# Substitutions in an antibody Fv directed at a tyrosine recombinase domain

A tyrosine set among the acidic side chains of a helix distinguished this site on the target, a Tyr recombinase domain-containing protein from Eubacteriales. All structures and outcomes were computed rather than measured, each effect being derived by comparing predicted interfaces.

Target sequence: MNKKTVALTDQQYIDIITSIKSGFCHAGREYKPNERIATALTLEANLGLRISDILQLHYCDIIKDGDRYRLNISEIKTGKERIFTVPEEIREYINDYRIGNHMTEQQHLFDLSERQIQKHLLHLDNLKMTA

Starting Fv: VH: DVQLQESGPSLVKPSQTLSLTCSVTGDSITSNYWSWIRKFPGNRLEYMGYVKDDGTAYYNPSLKSRISITRDTSKNQYYLDLNSVTTEDTATYYCANRRGEYWGQGTLVTVSA VL: DIVLTQSPATLSVTPGNSVSLSCRASQSNILFLHWYQQKSHESPRLLIKYWDERISGIPSRFSGSGSGTDFTLSINSVETEDFGMYFCQQRFFGLYTFGGGTKLEIK

A model of the two together, with the target as the first chain:
């Protein structure tokens, strides 16, 4: 997250994701349901990766290494290499999203910018969230 | 369509091993993770464990010392072995895939002397 | 361990009325709460995955929601085929548990 994004509690993540899934209105503008942003935020909450790293993911980046799945991330902001164990439940969630959206394993999971996500978060923060 | 069918004894004596088979049709057993769930009298469900696509298994910690879940890919079947049963293991046993999308019809197993 | 507490244990309803079934988790887990239906003499059926995603083929009168550790299954305008048991399930990093169930019965 950049400097304008604060750490969110589990309750705040659920509320934000729910609103993004259902759609919302802010200042006369309708924000349609957005599965992509909701899924990206769900992964951020559960993997502990920065949203910028989430947005660069492909399903094929999750590789089987012995009896577990791993994700090797070169973090965009720091350049630091990190290896994450991906729990089965998270891998299945990501694959459900990919298949449901008719995506190949080689496509970016999210055709989104960080700015688009920050825009949604800003407007929801003004409407629904307490500081 | 994926179909699951439980088979095995309906009556087992205390201290024996309960052994059940799940036959899978309509999909390869290597295409999914396969689980056993049981329903006790009084409608309580317990997740017992599952076997992964590579043949390794995960078990509910409460059963860890006496449960084994294995598979045979050539027969497209997977198995439950529950050792040292007591009357408290009397339940309806279901096979299902790990995500709960497909279920067998269930088989009642009674443990009594 | 994660404990799932379902309430009420029994809910009597006249067909056509709406109901809400509660599942409270002992820990927060925003991905891994699911809902099942089990009618008399049938196997469980998955209704809702990931607290609010309806499974294909499940009628739109079923919906799920969550708030922190509190999760709700709502049935809008209950039909006679809806009577039976309802279970929530947590699948969290190998810790798979079911709630105690809610029996939905005709009033």
């Amino acid at each position: 997250m950049n400097k304008k994004t604060v750490a969110l509690t589990d309750q705040q993540y659920i509320d934000i994701i729910t609103s993004i899934k259902s759609g919302f209105c802010h200042a006369g503008r309708e924000y349609k349901p957005n599965e992509r942003i909701a899924t990206a935020l769900t992964l951020e909450a559960n993997l502990g990766l920065r949203i910028s790293d989430i947005l660069q993911l492909h399903y094929c980046d999750i590789i089987k290494d012995g009896d577990r799945y791993r994700l090797n991330i070169s973090e965009i902001k720091t350049g630091k290499e990190r290896i994450f164990t991906v729990p089965e439940e998270i891998r299945e969630y990501i694959n459900d999203y990919r298949i449901g959206n008719h995506m190949t394993e080689q496509q970016h999971l999210f055709d989104l910018s960080e700015r688009q996500i920050q825009k949604h978060l800003l407007h929801l923060d003004n409407l629904k969230m307490t500081a | 369509d994926v179909q699951l069918q439980e088979s095995g004894p309906s009556l087992v004596k205390p201290s024996q091993t309960l052994s059940l088979t799940c036959s899978v049709t309509g999909d390869s057993i290597t295409s999914n993770y396969w689980s056993w769930i049981r329903k006790f009298p009084g409608n309580r469900l317990e997740y017992m464990g599952y076997v992964k696509d590579d043949g390794t298994a995960y078990y509910n910690p409460s059963l860890k010392s006496r449960i084994s879940i294995t598979r045979d890919t050539s027969k497209n079947q997977y198995y439950l072995d529950l050792n040292s049963v007591t009357t408290e293991d009397t339940a309806t046993y279901y096979c299902a895939n790990r995500r709960g999308e497909y279920w067998g019809q269930g088989t009642l197993v009674t443990v009594s002397a | 361990d994660i404990v799932l507490t379902q309430s009420p244990a029994t809910l009597s309803v006249t067909p056509g009325n709406s109901v809400s079934l509660s599942c409270r988790a002992s820990q927060s887990n925003i991905l891994f709460l699911h809902w099942y239906q089990q009618k008399s003499h049938e196997s469980p059926r998955l209704l809702i995955k990931y607290w609010d995603e309806r499974i294909s083929g499940i009628p739109s009168r079923f919906s799920g929601s969550g708030s922190g550790t509190d999760f709700t299954l709502s049935i809008n305008s209950v039909e006679t085929e809806d009577f039976g048991m309802y279970f929530c399930q947590q699948r969290f990093f190998g810790l798979y548990t079911f709630g105690g169930g809610t029996k939905l019965e005709i009033k």

Binder residues are marked HC (heavy chain) or LC (light chain), and unmarked residues belong to the target. Numbering is sequential along each chain and follows no antibody scheme.

In the starting model, the LC loops lay against the target's Ile14, Ile17, Ile90 and Tyr93, while basic residues and tyrosines of the binder met Glu88, Glu89, Glu92 and Asp96.

## Step 1: LC Tyr96Trp

The first substitution, LC Tyr96Trp, was predicted to hurt binding. The original CDR-L3 tyrosine formed a hydrogen bond with Glu89, whereas the variant could not be placed reliably on the target. Tryptophan is bulkier and lacks the hydroxyl, so it may have been unable to reach the carboxylate in the same way. The starting design was retained.

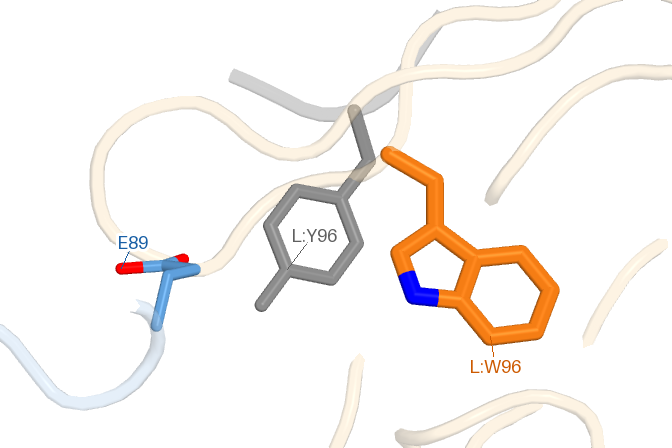
LC Tyr96Trp near Glu89, overlaid on the earlier pose, with the old side chain gray, the new one orange and target residues blue. These views use one predicted model apiece and draw its polar contacts as dashes; a bond that most other predictions lack is treated as absent in the text.

## Step 2: LC Phe32Asp

Introduced into the starting design, LC Phe32Asp impaired predicted binding. The CDR-L1 phenylalanine had rested against Glu89 and Ile90, and no dependable pose emerged with aspartate. Trading a broad nonpolar ring for a negative charge beside a glutamate probably cost packing and added repulsion. Phenylalanine was kept.

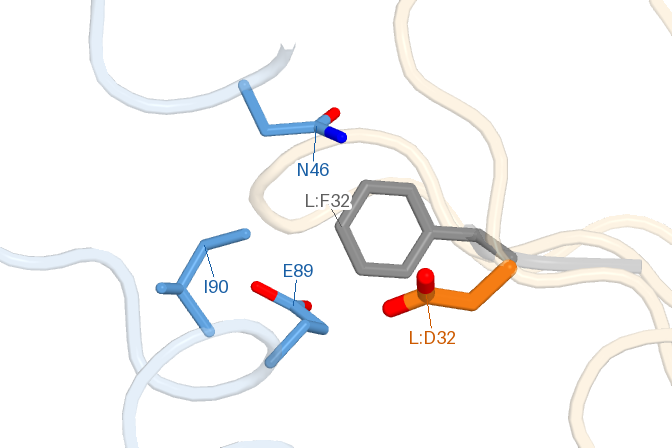
LC Phe32Asp overlaid on the earlier pose, with Asn46, Glu89 and Ile90.

## Step 3: LC Tyr96Arg

LC Tyr96Arg was a likely setback for modelled binding and was discarded. Arginine could in principle have replaced the hydrogen bond to Glu89 with a salt bridge, yet the arrangement of the complex became uncertain. Together with the tryptophan result, this suggested that the position depended on the shape and hydroxyl of tyrosine, for which complementary charge was no substitute.

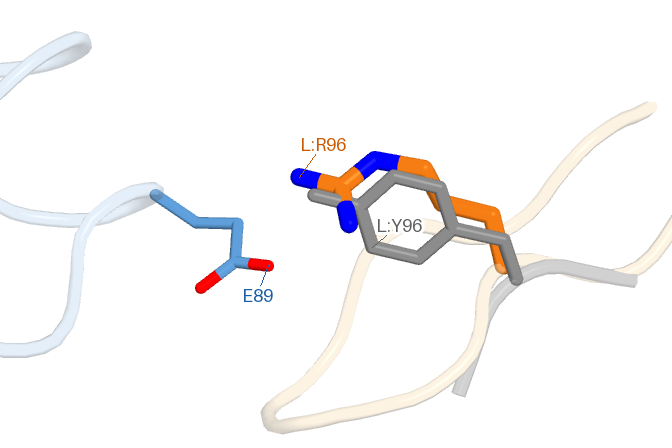
LC Tyr96Arg overlaid on the earlier pose, beside Glu89.

## Step 4: HC Arg98Tyr/LC Phe93Gly

HC Arg98Tyr/LC Phe93Gly seemed to hurt computed binding. In CDR-H3, the arginine had formed salt bridges with Glu88 and Glu92. In CDR-L3, the phenylalanine had touched Pro87 and hydrogen-bonded to Glu89 through its backbone. The variant had no well-defined placement. Lost charge, lost packing or the flexibility of glycine could each have contributed, and neither substitution was kept.

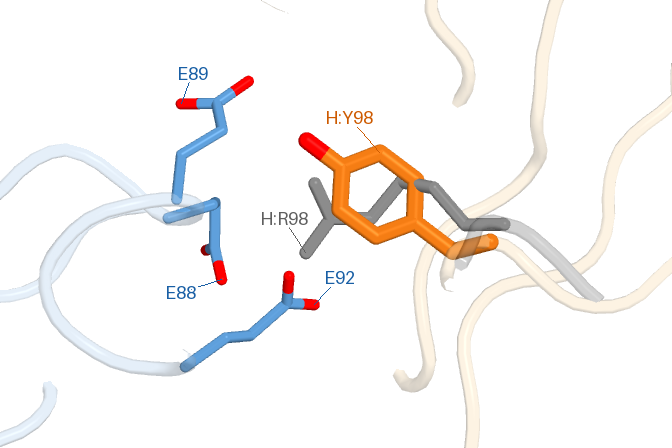
HC Arg98Tyr overlaid on the earlier pose, with Glu88, Glu89 and Glu92.

## Step 5: HC Thr56Ser/HC Arg98Lys

In a word, the prediction for HC Thr56Ser/HC Arg98Lys was better. Neither threonine nor serine at the CDR-H2 position engaged the target consistently. The lysine preserved the salt bridge to Glu92 but gave up the one to Glu88. Elsewhere, LC Tyr50 gained a hydrogen bond to Asp96, while HC Lys52 lost its bond to the Asp67 backbone and LC Glu53 its salt bridge to Lys21.

Lysine maintained a positive charge facing the acidic helix, but these mixed changes did not readily explain the gain. Both substitutions were carried forward.

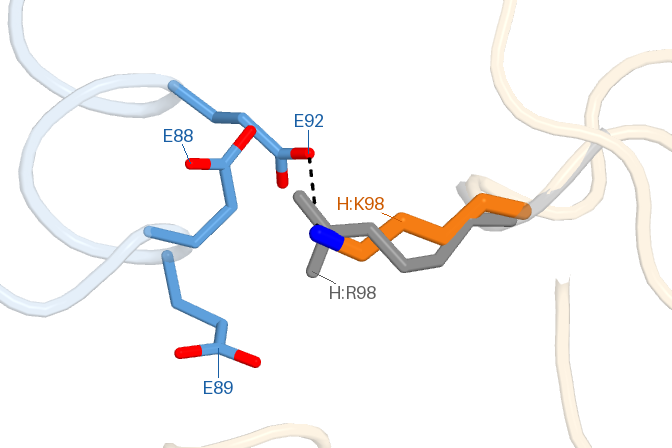
HC Arg98Lys with Glu88, Glu89 and Glu92.

## Step 6: HC Tyr33His/LC Ser28Asp

Following HC Tyr33His/LC Ser28Asp, the target was expected to be bound less well than by the best design so far. The CDR-H1 tyrosine had both packed against Glu88 and hydrogen-bonded to it, and the CDR-L1 serine had lain against Asp10. The new contacts could not be established. Histidine may have been too short, or the added carboxylate may have repelled Asp10. The pair was dropped.

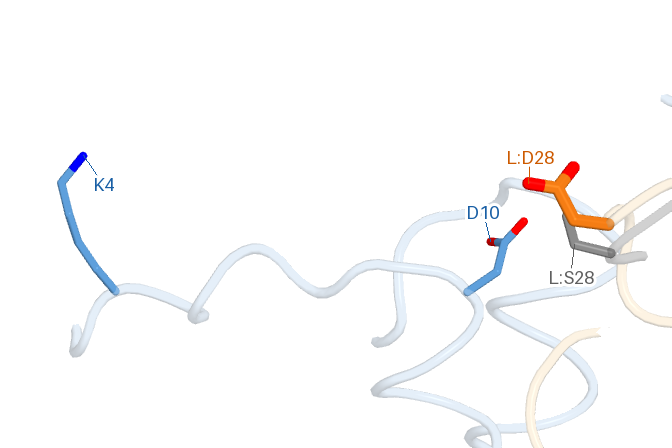
LC Ser28Asp with Lys4 and Asp10.

## Step 7: LC Ser28Thr/LC Tyr50Thr

The next pair, LC Ser28Thr/LC Tyr50Thr, was predicted to hurt binding severely and was rejected. LC Tyr50, in CDR-L2, had suited the mixed chemistry of the site by contacting Tyr93 while hydrogen-bonding to Asp96. No trustworthy pose was found for the variant. Threonine probably lacked the reach to serve both partners, although the extra methyl group at LC position 28, beside Asp10, could also have mattered.

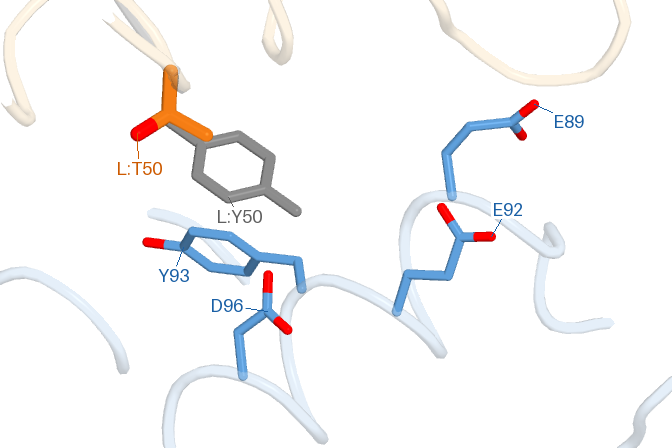
LC Tyr50Thr overlaid on the earlier pose, with Glu89, Glu92, Tyr93 and Asp96.

## Step 8: LC Asn29Val/LC Phe93Leu

Swapped into the best design so far, LC Asn29Val/LC Phe93Leu greatly impaired modelled binding. The CDR-L1 asparagine had only grazed Asp10, whereas the phenylalanine had packed against Pro87. The variant's position on the target was unresolved. Aromatic rings often pair well with proline, and leucine may have been a poor replacement, but its effect was not isolated. The pair was set aside.

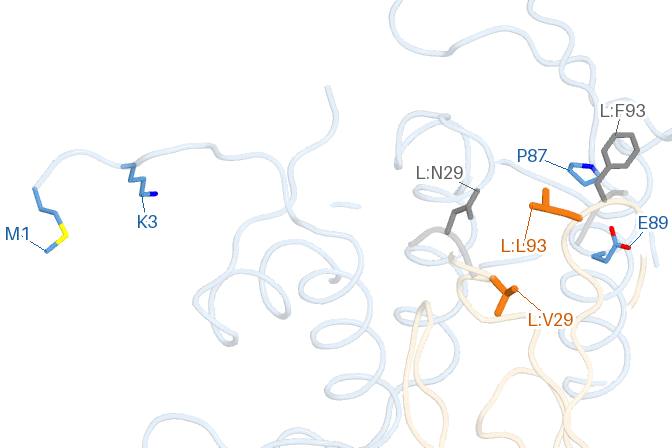
LC Asn29Val/LC Phe93Leu with Met1, Lys3, Pro87 and Glu89.

## Step 9: LC Tyr50Asp/LC Tyr96Arg

LC Tyr50Asp/LC Tyr96Arg was likely a major setback for predicted binding. It removed the tyrosine that met Tyr93 and Asp96 together with the one that met Glu89, leaving no credible pose. The arginine had already been unfavorable alone, and an aspartate near Asp96 plausibly added repulsion. Both tyrosines were retained.

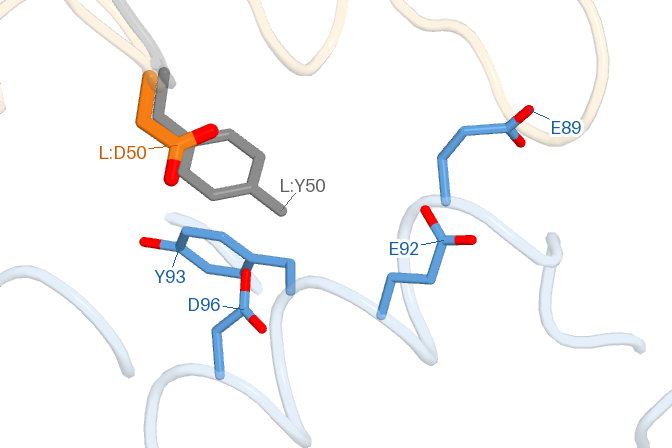
LC Tyr50Asp overlaid on the earlier pose, with Glu89, Glu92, Tyr93 and Asp96.

## Step 10: HC Tyr33Phe/LC Ser28Lys

HC Tyr33Phe/LC Ser28Lys appeared to do great harm to computed binding and was not adopted. Phenylalanine lacked the hydroxyl for bonding to Glu88, and lysine put a long side chain where serine had fitted against Asp10. Although its charge was complementary, the lysine may have crowded that contact. Without a reliable model of the complex, the cause remained open.

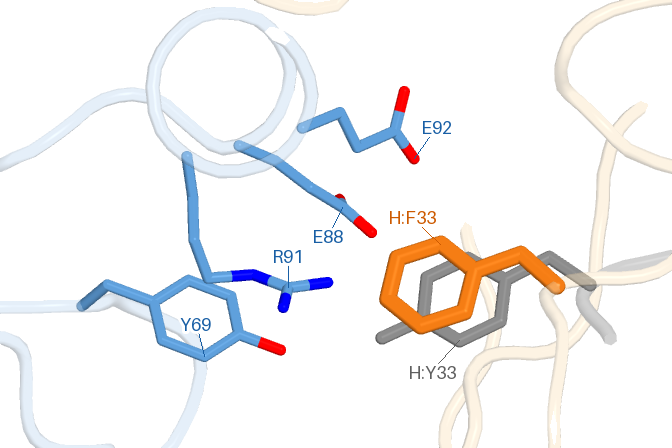
HC Tyr33Phe with Tyr69, Glu88, Arg91 and Glu92.

## Step 11: LC Arg91Ser

The predicted result of LC Arg91Ser could be summed up as better. Arginine and serine alike made only marginal contact with Glu89 from CDR-L3, so direct interactions did not account for the gain. The arginine had formed no salt bridge there, and a smaller residue may have let the loop settle more easily. The serine was carried forward.

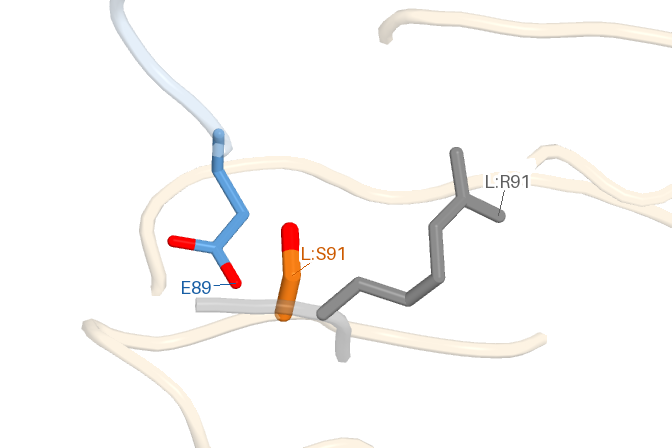
LC Arg91Ser beside Glu89.

## Step 12: LC Leu31Pro/LC Leu95Ile

After LC Leu31Pro/LC Leu95Ile, the target was expected to be bound better than by the best design so far. In that design LC Leu31 had leaned on Asn46, while the proline lay against Thr42 and Tyr93. LC position 95, in CDR-L3, made no persistent contact before or after. Proline offers a compact nonpolar surface and restricts the backbone, which may have helped CDR-L1 fit the helices, although an indirect contribution from isoleucine could not be excluded. Both were kept.

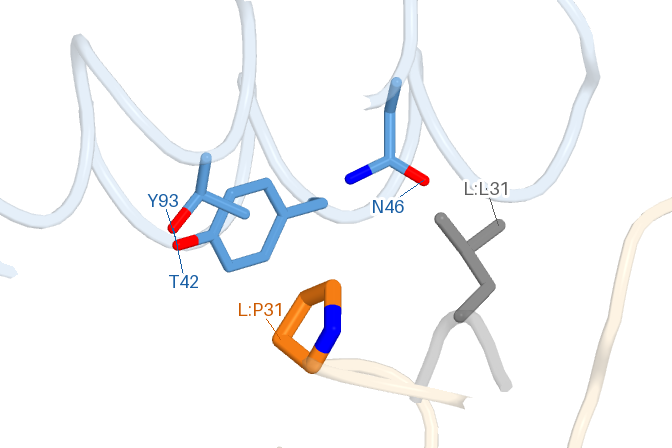
LC Leu31Pro with Thr42, Asn46 and Tyr93, the old binder overlaid on the new pose.

## Step 13: LC Phe32Tyr/LC Tyr96His

LC Phe32Tyr/LC Tyr96His, considered next, was predicted to weaken binding sharply. The binder adopted a different pose. Whereas the phenylalanine had covered Glu89, Ile90 and Tyr93, the new tyrosine touched Lys21 and Tyr93 and hydrogen-bonded to the latter. At LC position 96, the bond to Glu89 disappeared and histidine found no stable partner.

This agreed with the earlier replacements of LC Tyr96, though a hydroxyl at LC position 32 may also have been hard to accommodate near Ile90. Neither substitution was retained.

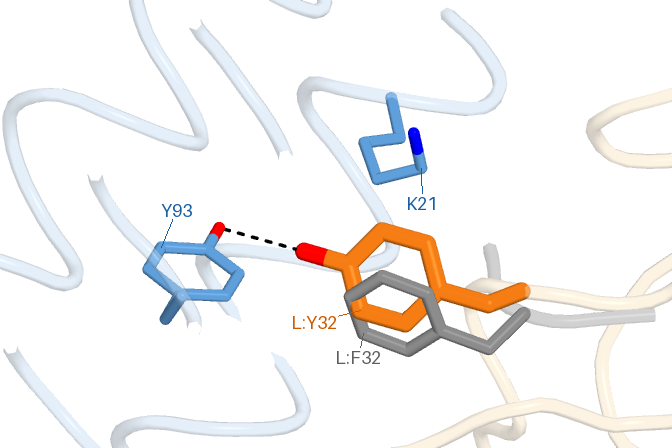
LC Phe32Tyr with Lys21 and Tyr93, the old binder overlaid on the new pose.

## Step 14: LC Asn29Val/LC Phe92His

Placed in the best design so far, LC Asn29Val/LC Phe92His boosted modelled binding. In CDR-L3, histidine formed a hydrogen bond to Asn46 where phenylalanine had made no lasting contact. LC position 29 had no regular partner in either form, and LC Phe93 lost its packing against Pro87 and Ile90. Pairing a polar ring with the Asn46 amide was a plausible source of the gain, but valine might also have shaped its own loop. Both were carried forward.

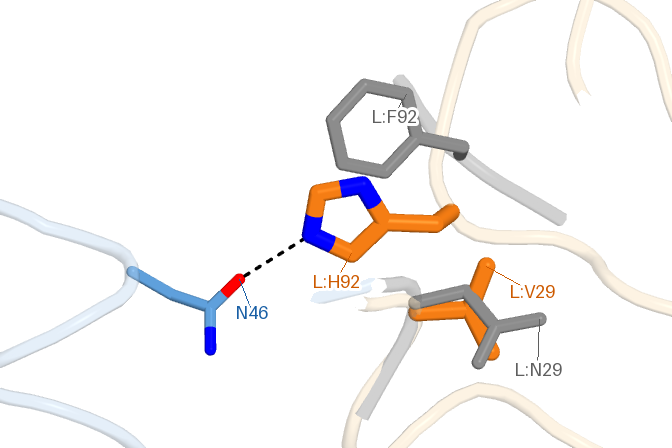
LC Asn29Val/LC Phe92His with Asn46.

## Step 15: HC Tyr33Phe/HC Asp54Glu

HC Tyr33Phe/HC Asp54Glu was likely neutral for predicted binding. Phenylalanine stayed against Glu88 without the hydrogen bond. In CDR-H2, aspartate had scarcely reached Asp67, whereas the longer glutamate packed against it and brought like charges together. Either these effects offset one another or each was small. The result suggested that the hydroxyl was dispensable in this setting, but the pair was not adopted.

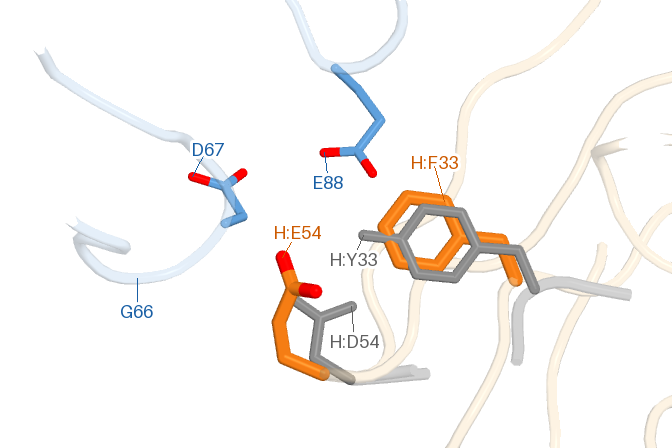
HC Tyr33Phe/HC Asp54Glu with Gly66, Asp67 and Glu88.

## Step 16: HC Lys98His/LC Pro31Leu

HC Lys98His/LC Pro31Leu seemed to hurt computed binding badly. Histidine, usually uncharged, made a hydrogen bond to Glu92 in place of the salt bridge. Leucine kept the contact with Thr42 but not that with Tyr93. Hydrogen bonds were also lost from the LC Ile30 backbone and LC His92 to Asn46, and from LC Tyr96 to Glu89. Weaker attraction, a reshaped CDR-L1 or both may have loosened the wider interface. The pair was rejected.

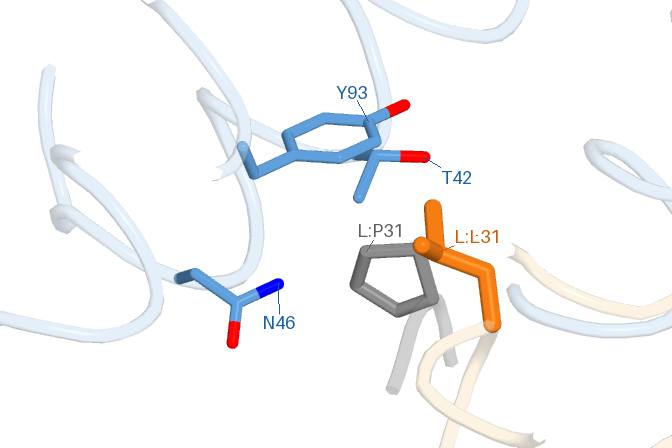
LC Pro31Leu with Thr42, Asn46 and Tyr93.

## The resulting design

The best design overall arose in step 14 and carried HC Thr56Ser/HC Arg98Lys together with LC Asn29Val/LC Leu31Pro/LC Arg91Ser/LC Phe92His/LC Leu95Ile. It was predicted to bind far better than the starting Fv, and its interface was modelled with confidence.

Final Fv: VH: DVQLQESGPSLVKPSQTLSLTCSVTGDSITSNYWSWIRKFPGNRLEYMGYVKDDGSAYYNPSLKSRISITRDTSKNQYYLDLNSVTTEDTATYYCANKRGEYWGQGTLVTVSA VL: DIVLTQSPATLSVTPGNSVSLSCRASQSVIPFLHWYQQKSHESPRLLIKYWDERISGIPSRFSGSGSGTDFTLSINSVETEDFGMYFCQQSHFGIYTFGGGTKLEIK

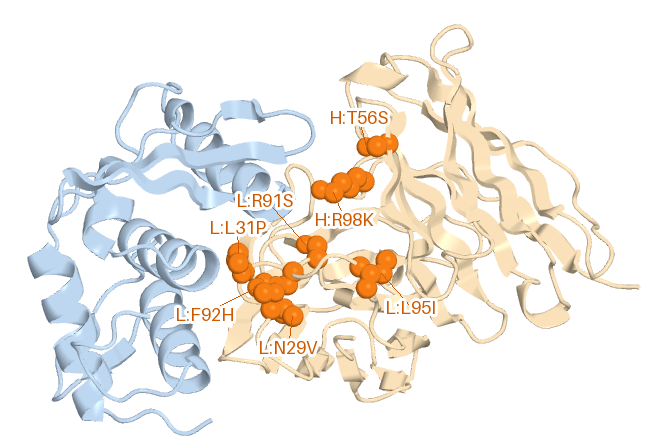
The whole final complex, with the target pale blue, the binder pale orange and side chains that differ from the start as orange spheres.

## What the predictions favored

Around the target's Tyr93, the predictions favored rings: proline at LC 31, phenylalanine at LC 32 and tyrosine at LC 50, the last also bonding to Asp96. They also favored well-placed hydrogen bonds, from tyrosine at LC 96 to Glu89 and from histidine at LC 92 to Asn46. Serine was preferred to arginine at LC 91, and either tyrosine or phenylalanine at HC 33 appeared able to cover Glu88.

A positive side chain at HC 98 suited Glu92. The final model also paired HC Arg99 and LC Lys49 with Asp96, HC Asp53 with Lys64, and LC Asp52 and LC Glu53 with Lys21, although these binder positions were never varied.

The predictions disfavored aspartate facing the acidic surface at LC 28, 32 or 50, loss of the charge at HC 98, smaller residues in place of LC Tyr50 or LC Phe93, and every tested replacement of LC Ser28 or LC Tyr96. Only the preferences at LC 32, 91 and 96 rested on single substitutions, so the others were less certain. Overall, the target appeared to reward close ring packing bordered by specific polar partners, and adding positive charge near its acidic helix was not sufficient.